Fitting a nanobody to ribosomal protein bS6

A binder for this site on the small ribosomal subunit protein bS6, from an Omnitrophica bacterium, faced a mixed chemical problem. The surface combined greasy side chains, a strand edge with backbone groups available for hydrogen bonding, and charged residues that are costly to bury without a partner. All structures and binding changes described here were computational predictions, not experimental observations.

The target sequence: MKKYEAMFIVKPDMGKDELKKTEDSIGETITKNKGKVEKCEQWGRRRLAYPIKRYMDGEYYLYEFEIEPGSISSITSSYKLNENILRVLVIAREG

The starting nanobody: QVQLVESGGGSVQPGGSLRLSCVVSGYTFSLVYIGWFRQVPGKGLEWVSGIDPDVGLTYYADSVKGRFTISQDNAKNTVYLQMNSLKPEDTAMYYCAATDDQIVVVDNLDYWGKGTQVTVSS

Modelled complex:
Amino acid sequence: MKKYEAMFIVKPDMGKDELKKTEDSIGETITKNKGKVEKCEQWGRRRLAYPIKRYMDGEYYLYEFEIEPGSISSITSSYKLNENILRVLVIAREG
Amino acid sequence: QVQLVESGGGSVQPGGSLRLSCVVSGYTFSLVYIGWFRQVPGKGLEWVSGIDPDVGLTYYADSVKGRFTISQDNAKNTVYLQMNSLKPEDTAMYYCAATDDQIVVVDNLDYWGKGTQVTVSS
């Protein structure tokens, strides 16, 4: 197990129910791969210098979690398939 | 196609300052993350700092927080690492690296510079 943080940028114009499904999917992807979510923090809506899939803004969520390093490729592959996730930035924390 | 060129390394006494530059050429408008890494001979790469160019979000390793500042100048396609209060343990070859993939894993970036040496000694 190693500690990670990930910044997610999701679509800014989702309805309340779709946003919740997206948040749940982010967390479930981690736990499905034997990880543990330690923190989820909403950083708010932010303007993008360049559009991502024609969106000029994004909603930022910081996740802190633990997972086996070998599972990182599995979770990132799953996130690539989620149309509501515009960007993911995964940083290994010191452990 | 994408090229990263570091500069600004050199020798400095403990407590001194240096400013590293990473000049990006090719197609810079699509870069998602640019980071600095360092390596002491015989050791692995250590992540130091990074920036999300789209919104200017910055990230730092605990070992450099408060001493190093990452910044960007989009007009010059350049990312800077201002290093203050330098210590002998900061001695390393410093590399900048980047990716244009929207799914970023900082330990696995696509484009790498050749490095610039920083030496902190008496």

Numbering runs sequentially along each chain rather than following an antibody scheme. In the starting model, the binder's CDR3 loop paired with a target strand at V88 and V90, while CDR2 sat near target R87 and the loop around A49. Each candidate carried one mutation of the template, the best design up to that point.

The first candidate was Y33->R in CDR1, where the tyrosine rested on target L89. Predicted affinity turned out far lower. No reliable binding pose emerged, perhaps because a positive charge was a poor partner for leucine, especially near target R87.

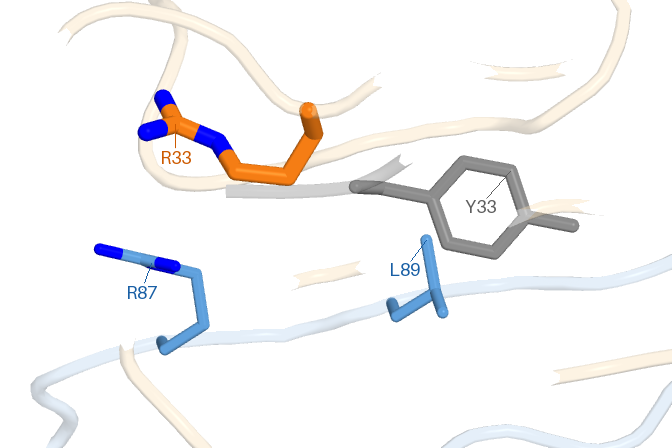
Y33->R near target R87 and L89, with the old side chain in gray, the new one in orange and target residues in blue. These views use one predicted model apiece and draw its polar contacts as dashes; the text goes by what most predictions agree on, which may be fewer bonds.

L57->Y changed a CDR2 leucine that lay against target W43 and Y60. Predicted binding trailed the template's by a wide margin. The variant could not be placed with confidence, and the larger, rigid ring may have crowded those aromatics.

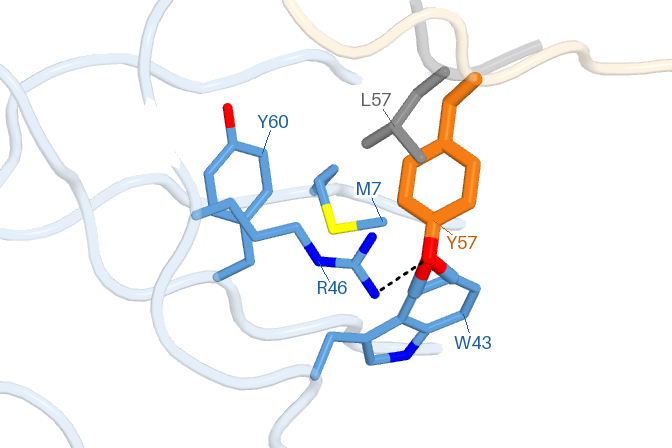
L57->Y with target M7, W43, R46 and Y60.

I103->V shortened a CDR3 side chain that touched target T76, K80 and V88. Computed affinity sank below the template's. Valine reached the same residues but, being one carbon smaller, presumably filled the space between helix and strand less well.

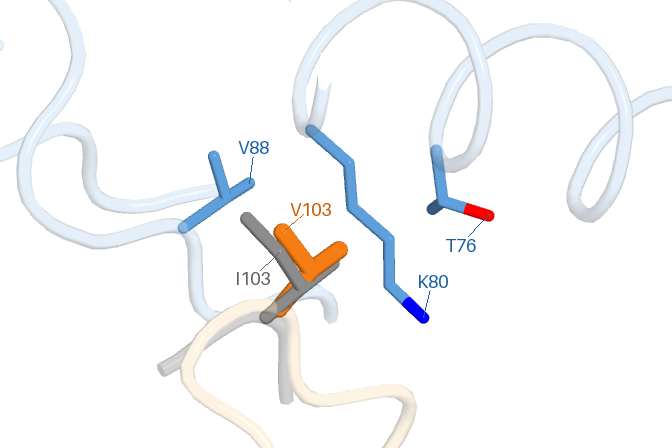
I103->V with target T76, K80 and V88.

D52->Y replaced a CDR2 aspartate that formed a salt bridge with target R87. With this mutation, affinity was expected to fall. The pose became uncertain, but tyrosine could not have supplied the negative charge that complemented the arginine.

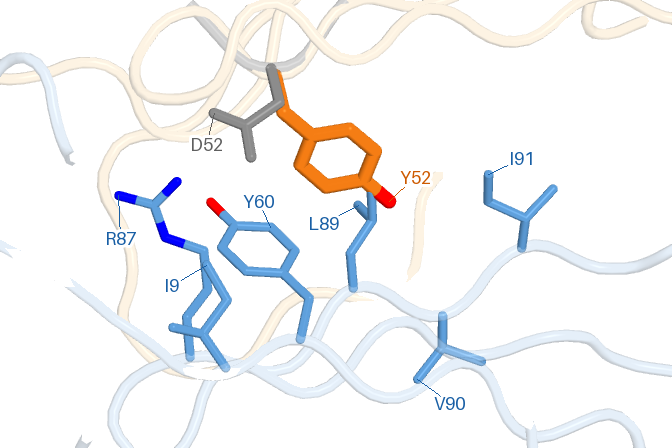
D52->Y, laid onto the earlier design's pose, with target Y60, R87 and L89.

V105->E put an acid in CDR3 where valine met target I72. The variant was predicted to engage the target much less strongly than the template. It had no dependable pose, plausibly because a carboxylate gave up water and gained little beside isoleucine.

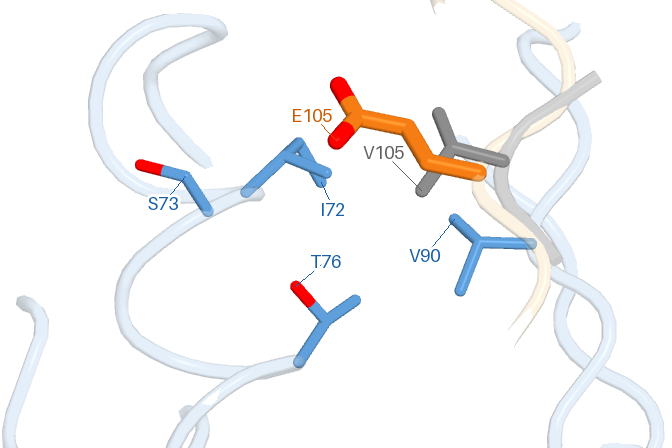
V105->E with target I72, S73, T76 and V90.

D52->K reversed the charge of the aspartate paired with target R87. Modelled binding was greatly weakened, and no convincing complex formed. Lysine would both remove the attraction and add repulsion, which may explain why it cost more than tyrosine.

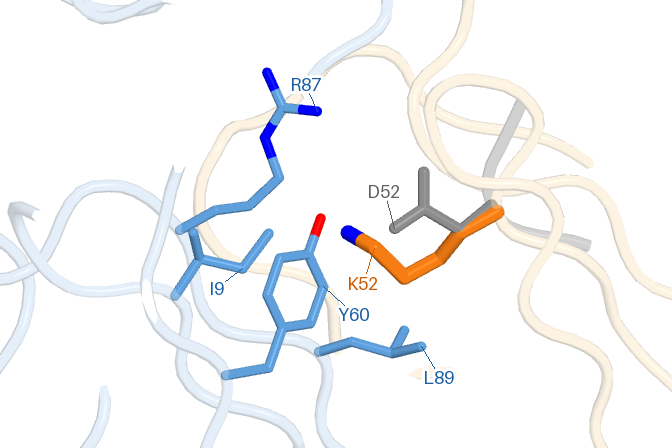
D52->K with target I9, Y60, R87 and L89.

V104->M altered a CDR3 residue that touched target L89 and made backbone hydrogen bonds with target V88 and V90. Predicted affinity came out much lower, without a trustworthy pose. Valine's branched side chain favors strand geometry, so the longer, floppier methionine may have unsettled the pairing.

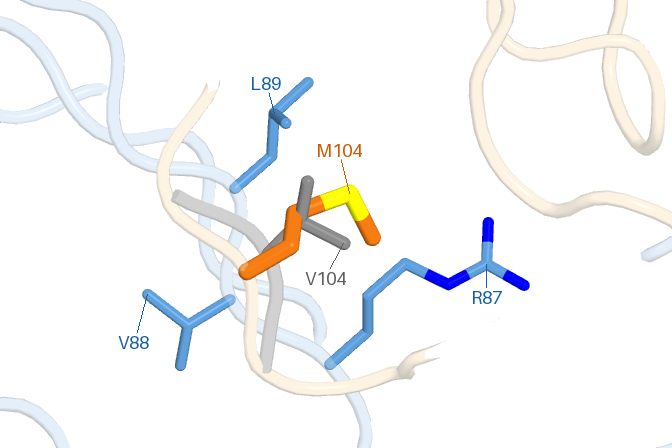
V104->M with target R87, V88 and L89.

Y33->M offered a flexible, nonpolar substitute for the tyrosine on target L89. Computed binding fell well short of the template's. The model settled on no firm arrangement, suggesting that greasiness alone could not replace the ring.

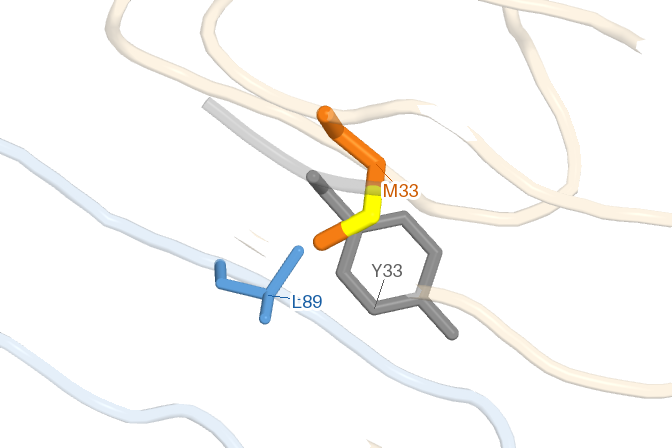
Y33->M beside target L89.

D54->F changed a CDR2 aspartate that leaned on target R87, formed a salt bridge with it, and bonded backbone to backbone with target A49. Predicted affinity rose far above the template's. Phenylalanine kept the backbone bond and settled against target L48, Y50 and I52, while binder P53 gained contact with Y50. Covering this nonpolar loop apparently outweighed the lost salt bridge, and the candidate became the template.

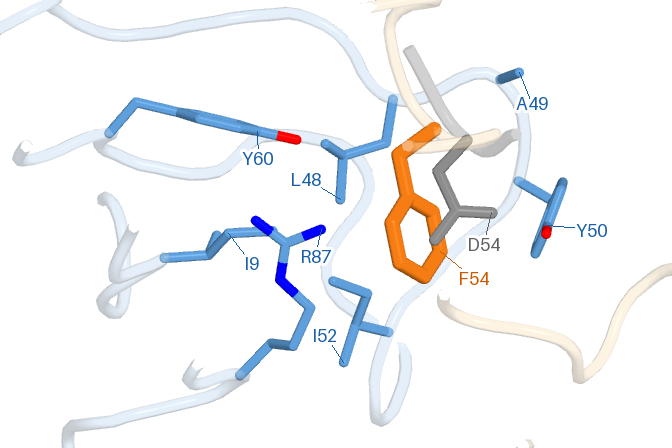
D54->F with target L48, A49, Y50, I52 and R87.

P53->L replaced the CDR2 proline now resting on target Y50. With leucine there, affinity was expected to drop sharply. The new residue only grazed target A49 and Y50, and binder I103 lost a contact with target Y79. Giving up the snug proline contact may have been responsible.

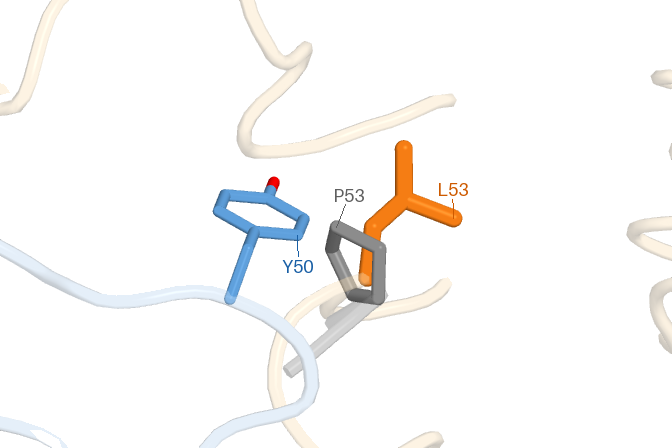
P53->L beside target Y50.

V55->T swapped a methyl for a hydroxyl on a CDR2 residue touching target Y60. In the model, this variant engaged the target more strongly and became the template. Threonine kept that contact, while the surroundings shifted: binder D52 reached target L89, binder N74 hydrogen-bonded to target Y50, and binder P53 eased away from Y50. The gain may have come from this resettling, since threonine itself showed no new bond.

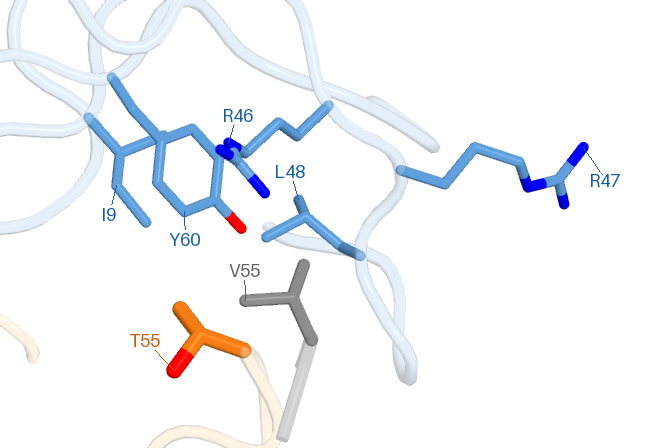
V55->T with target I9, R46, L48 and Y60.

F54->Q put an amide in place of the ring that met target Y50 and I52 and whose backbone bonded to target A49. Predicted binding was weakened. Glutamine touched target L48 and Y50 and hydrogen-bonded to the loop's backbone, but lost I52. The bonds from binder N74 to target Y50 and from binder V32 and Q102 to target R87 also disappeared, so the new ones probably fell short of compensating.

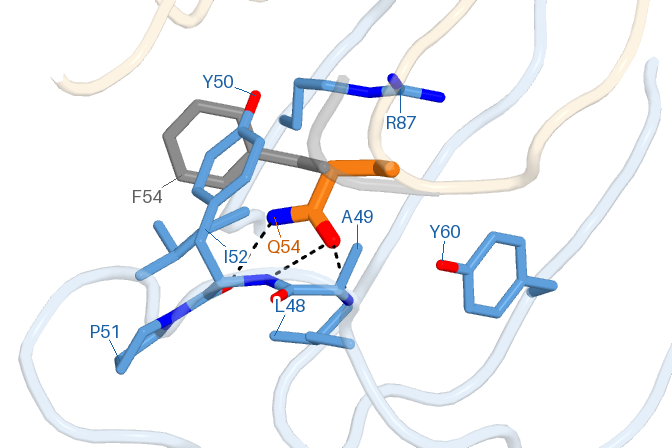
F54->Q with target L48, A49, Y50, I52 and R87.

P53->L was then tried in the template containing T55, where the proline only brushed target A49 and Y50. Predicted affinity turned out higher, and the mutation was carried forward. Leucine made equally little contact, while a backbone hydrogen bond to target R87 passed from binder V32 to Q102. The contacts did not clearly explain the gain, though proline now had less to lose. The same mutation had opposite effects in templates one residue apart.

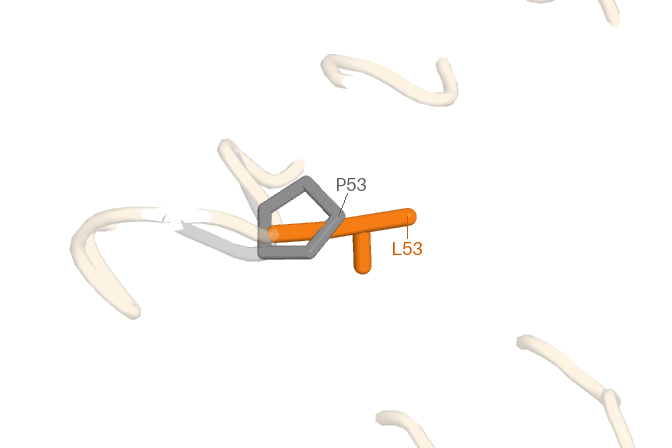
P53->L, with no target residue close enough to be drawn.

L57->K introduced a charge where leucine lay on target W43. Modelled binding lagged far behind the template's. Lysine kept that contact and even formed a salt bridge with target E5, but binder F54 lost its backbone bond to target A49. As with tyrosine, a longer side chain seemed to fit poorly here.

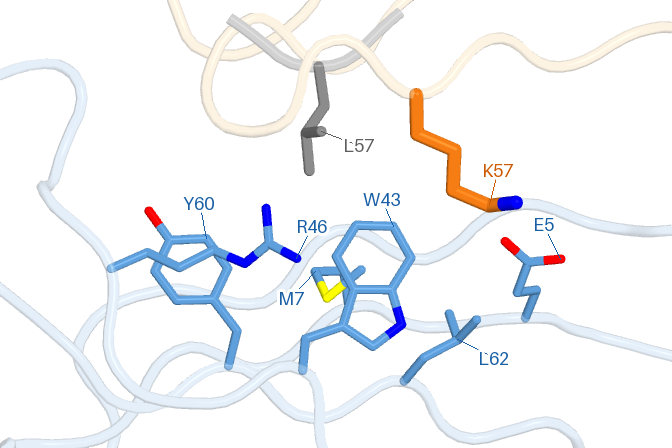
L57->K with target E5, M7, W43 and Y60.

Y33->M was also tested in this template, where tyrosine still contacted target L89. Computed affinity dropped far below the template's. Methionine reached L89, but binder W47 and Y60 lost their contacts with target R93, and binder D62 came near the like-charged target E94. The ring may have helped hold the whole binder in position.

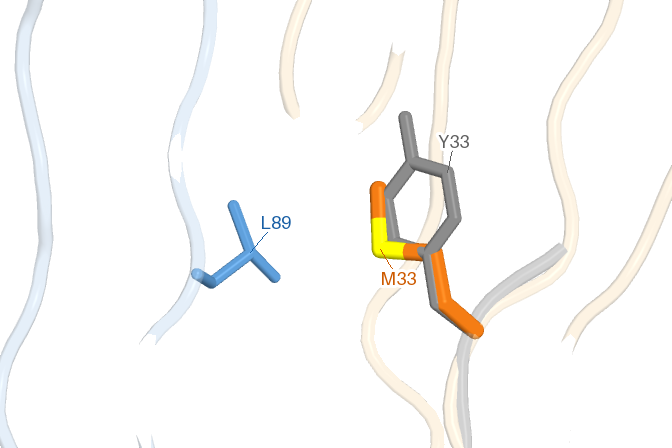
Y33->M in the later template, beside target L89.

I103->D placed an acid where isoleucine nestled among target T76, K80 and V88. Affinity was predicted to fall steeply, and no credible pose was found. Despite the nearby lysine, this spot appeared to need nonpolar bulk, consistent with the smaller loss from valine.

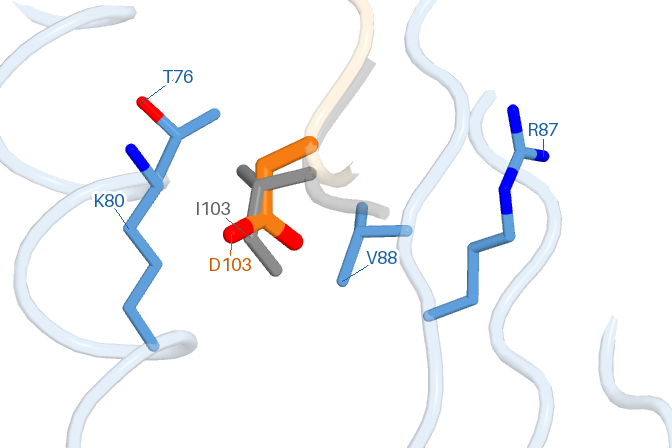
I103->D with target T76, K80, R87 and V88.

D107->V changed a CDR3 aspartate that scarcely reached target A92. The variant was computed to bind much less strongly than the template. Valine found no stable partner, and binder W47, Q102 and V106 lost contacts with target R93, I52 and V90, respectively. The aspartate's own contact could not account for this, so it may have supported the loop's shape.

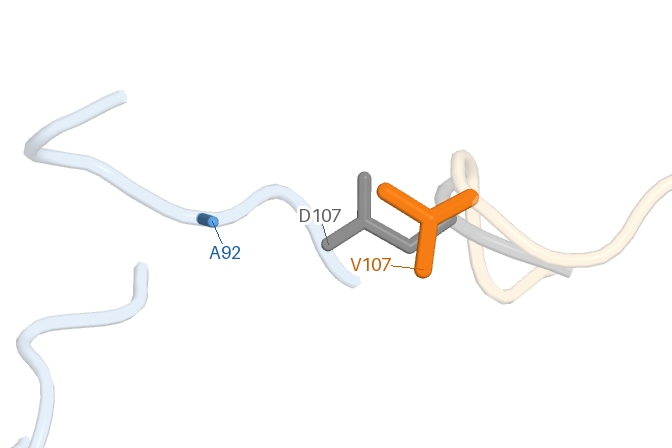
D107->V beside target A92.

F54->N put a short amide where phenylalanine bonded through its backbone to target A49 and covered Y50, P51 and I52. Predicted binding was left essentially unchanged, and the template kept phenylalanine. Asparagine retained the A49 bond and the I52 contact, adding hydrogen bonds to target R87 and the backbone of Y50 and P51. Well-placed polar bonds could apparently match the ring, where the longer glutamine had not.

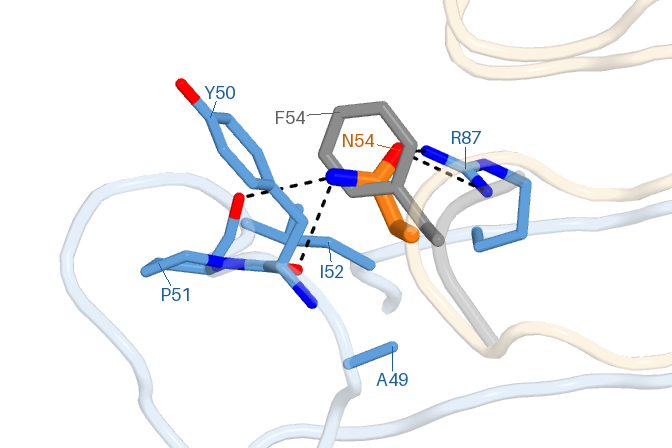
F54->N with target A49, Y50, P51, I52 and R87.

T55->W greatly enlarged the residue touching target Y60. Predicted affinity ended up far lower. Tryptophan additionally reached target W43 and R46, but binder D52 lost contact with target L89, F54 with P51, and W47 with R93. Its bulk probably displaced neighbors that valine and threonine had accommodated.

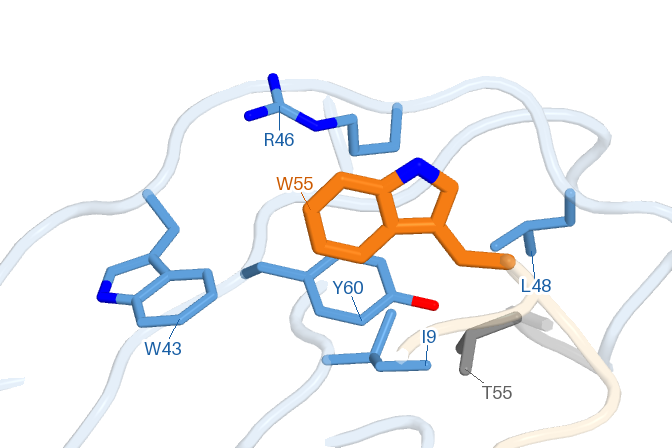
T55->W with target I9, W43, R46, L48 and Y60.

The best design combined P53->L, D54->F and V55->T. It had a confidently modelled interface and was predicted to bind far better than the starting nanobody.

Its sequence: QVQLVESGGGSVQPGGSLRLSCVVSGYTFSLVYIGWFRQVPGKGLEWVSGIDLFTGLTYYADSVKGRFTISQDNAKNTVYLQMNSLKPEDTAMYYCAATDDQIVVVDNLDYWGKGTQVTVSS

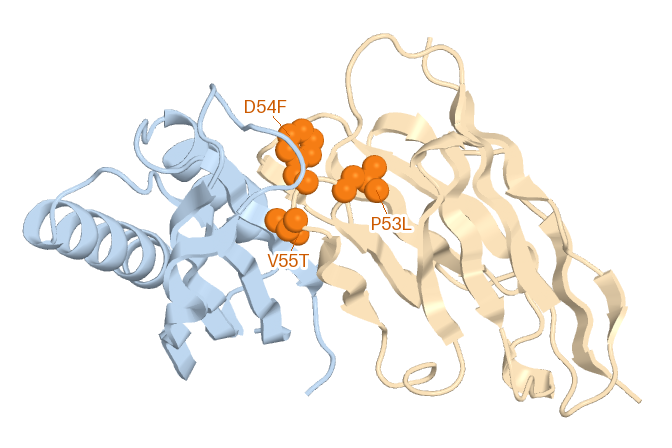
The whole final complex, with the target in pale blue, the binder in pale orange and side chains that differ from the start as orange spheres.

For this target, the predictions favored a CDR3 strand paired with target V88 and V90, held by the backbones of binder Q102, V104 and V106. They favored branched, nonpolar side chains along it: isoleucine at 103 between helix and strand, valine at 104 on target L89, and valine at 105 against target I72. Beside that strand, the preferred binder residues were tyrosine at 33, aspartate at 52 to pair with target R87, and leucine at 57 on target W43. Binder W47 and Y59 also covered target I91, though neither was varied.

At the target's loop from A49 to I52, the predictions favored binder position 54 carrying either phenylalanine to cover it or asparagine to hydrogen-bond with it. They preferred a small threonine at 55, and leucine at 53 only once that threonine was present. They argued against charges at 33, 57, 103 and 105, extra bulk at 55, 57 and 104, and replacing the aspartates at 52 and 107, even though the latter hardly met the target.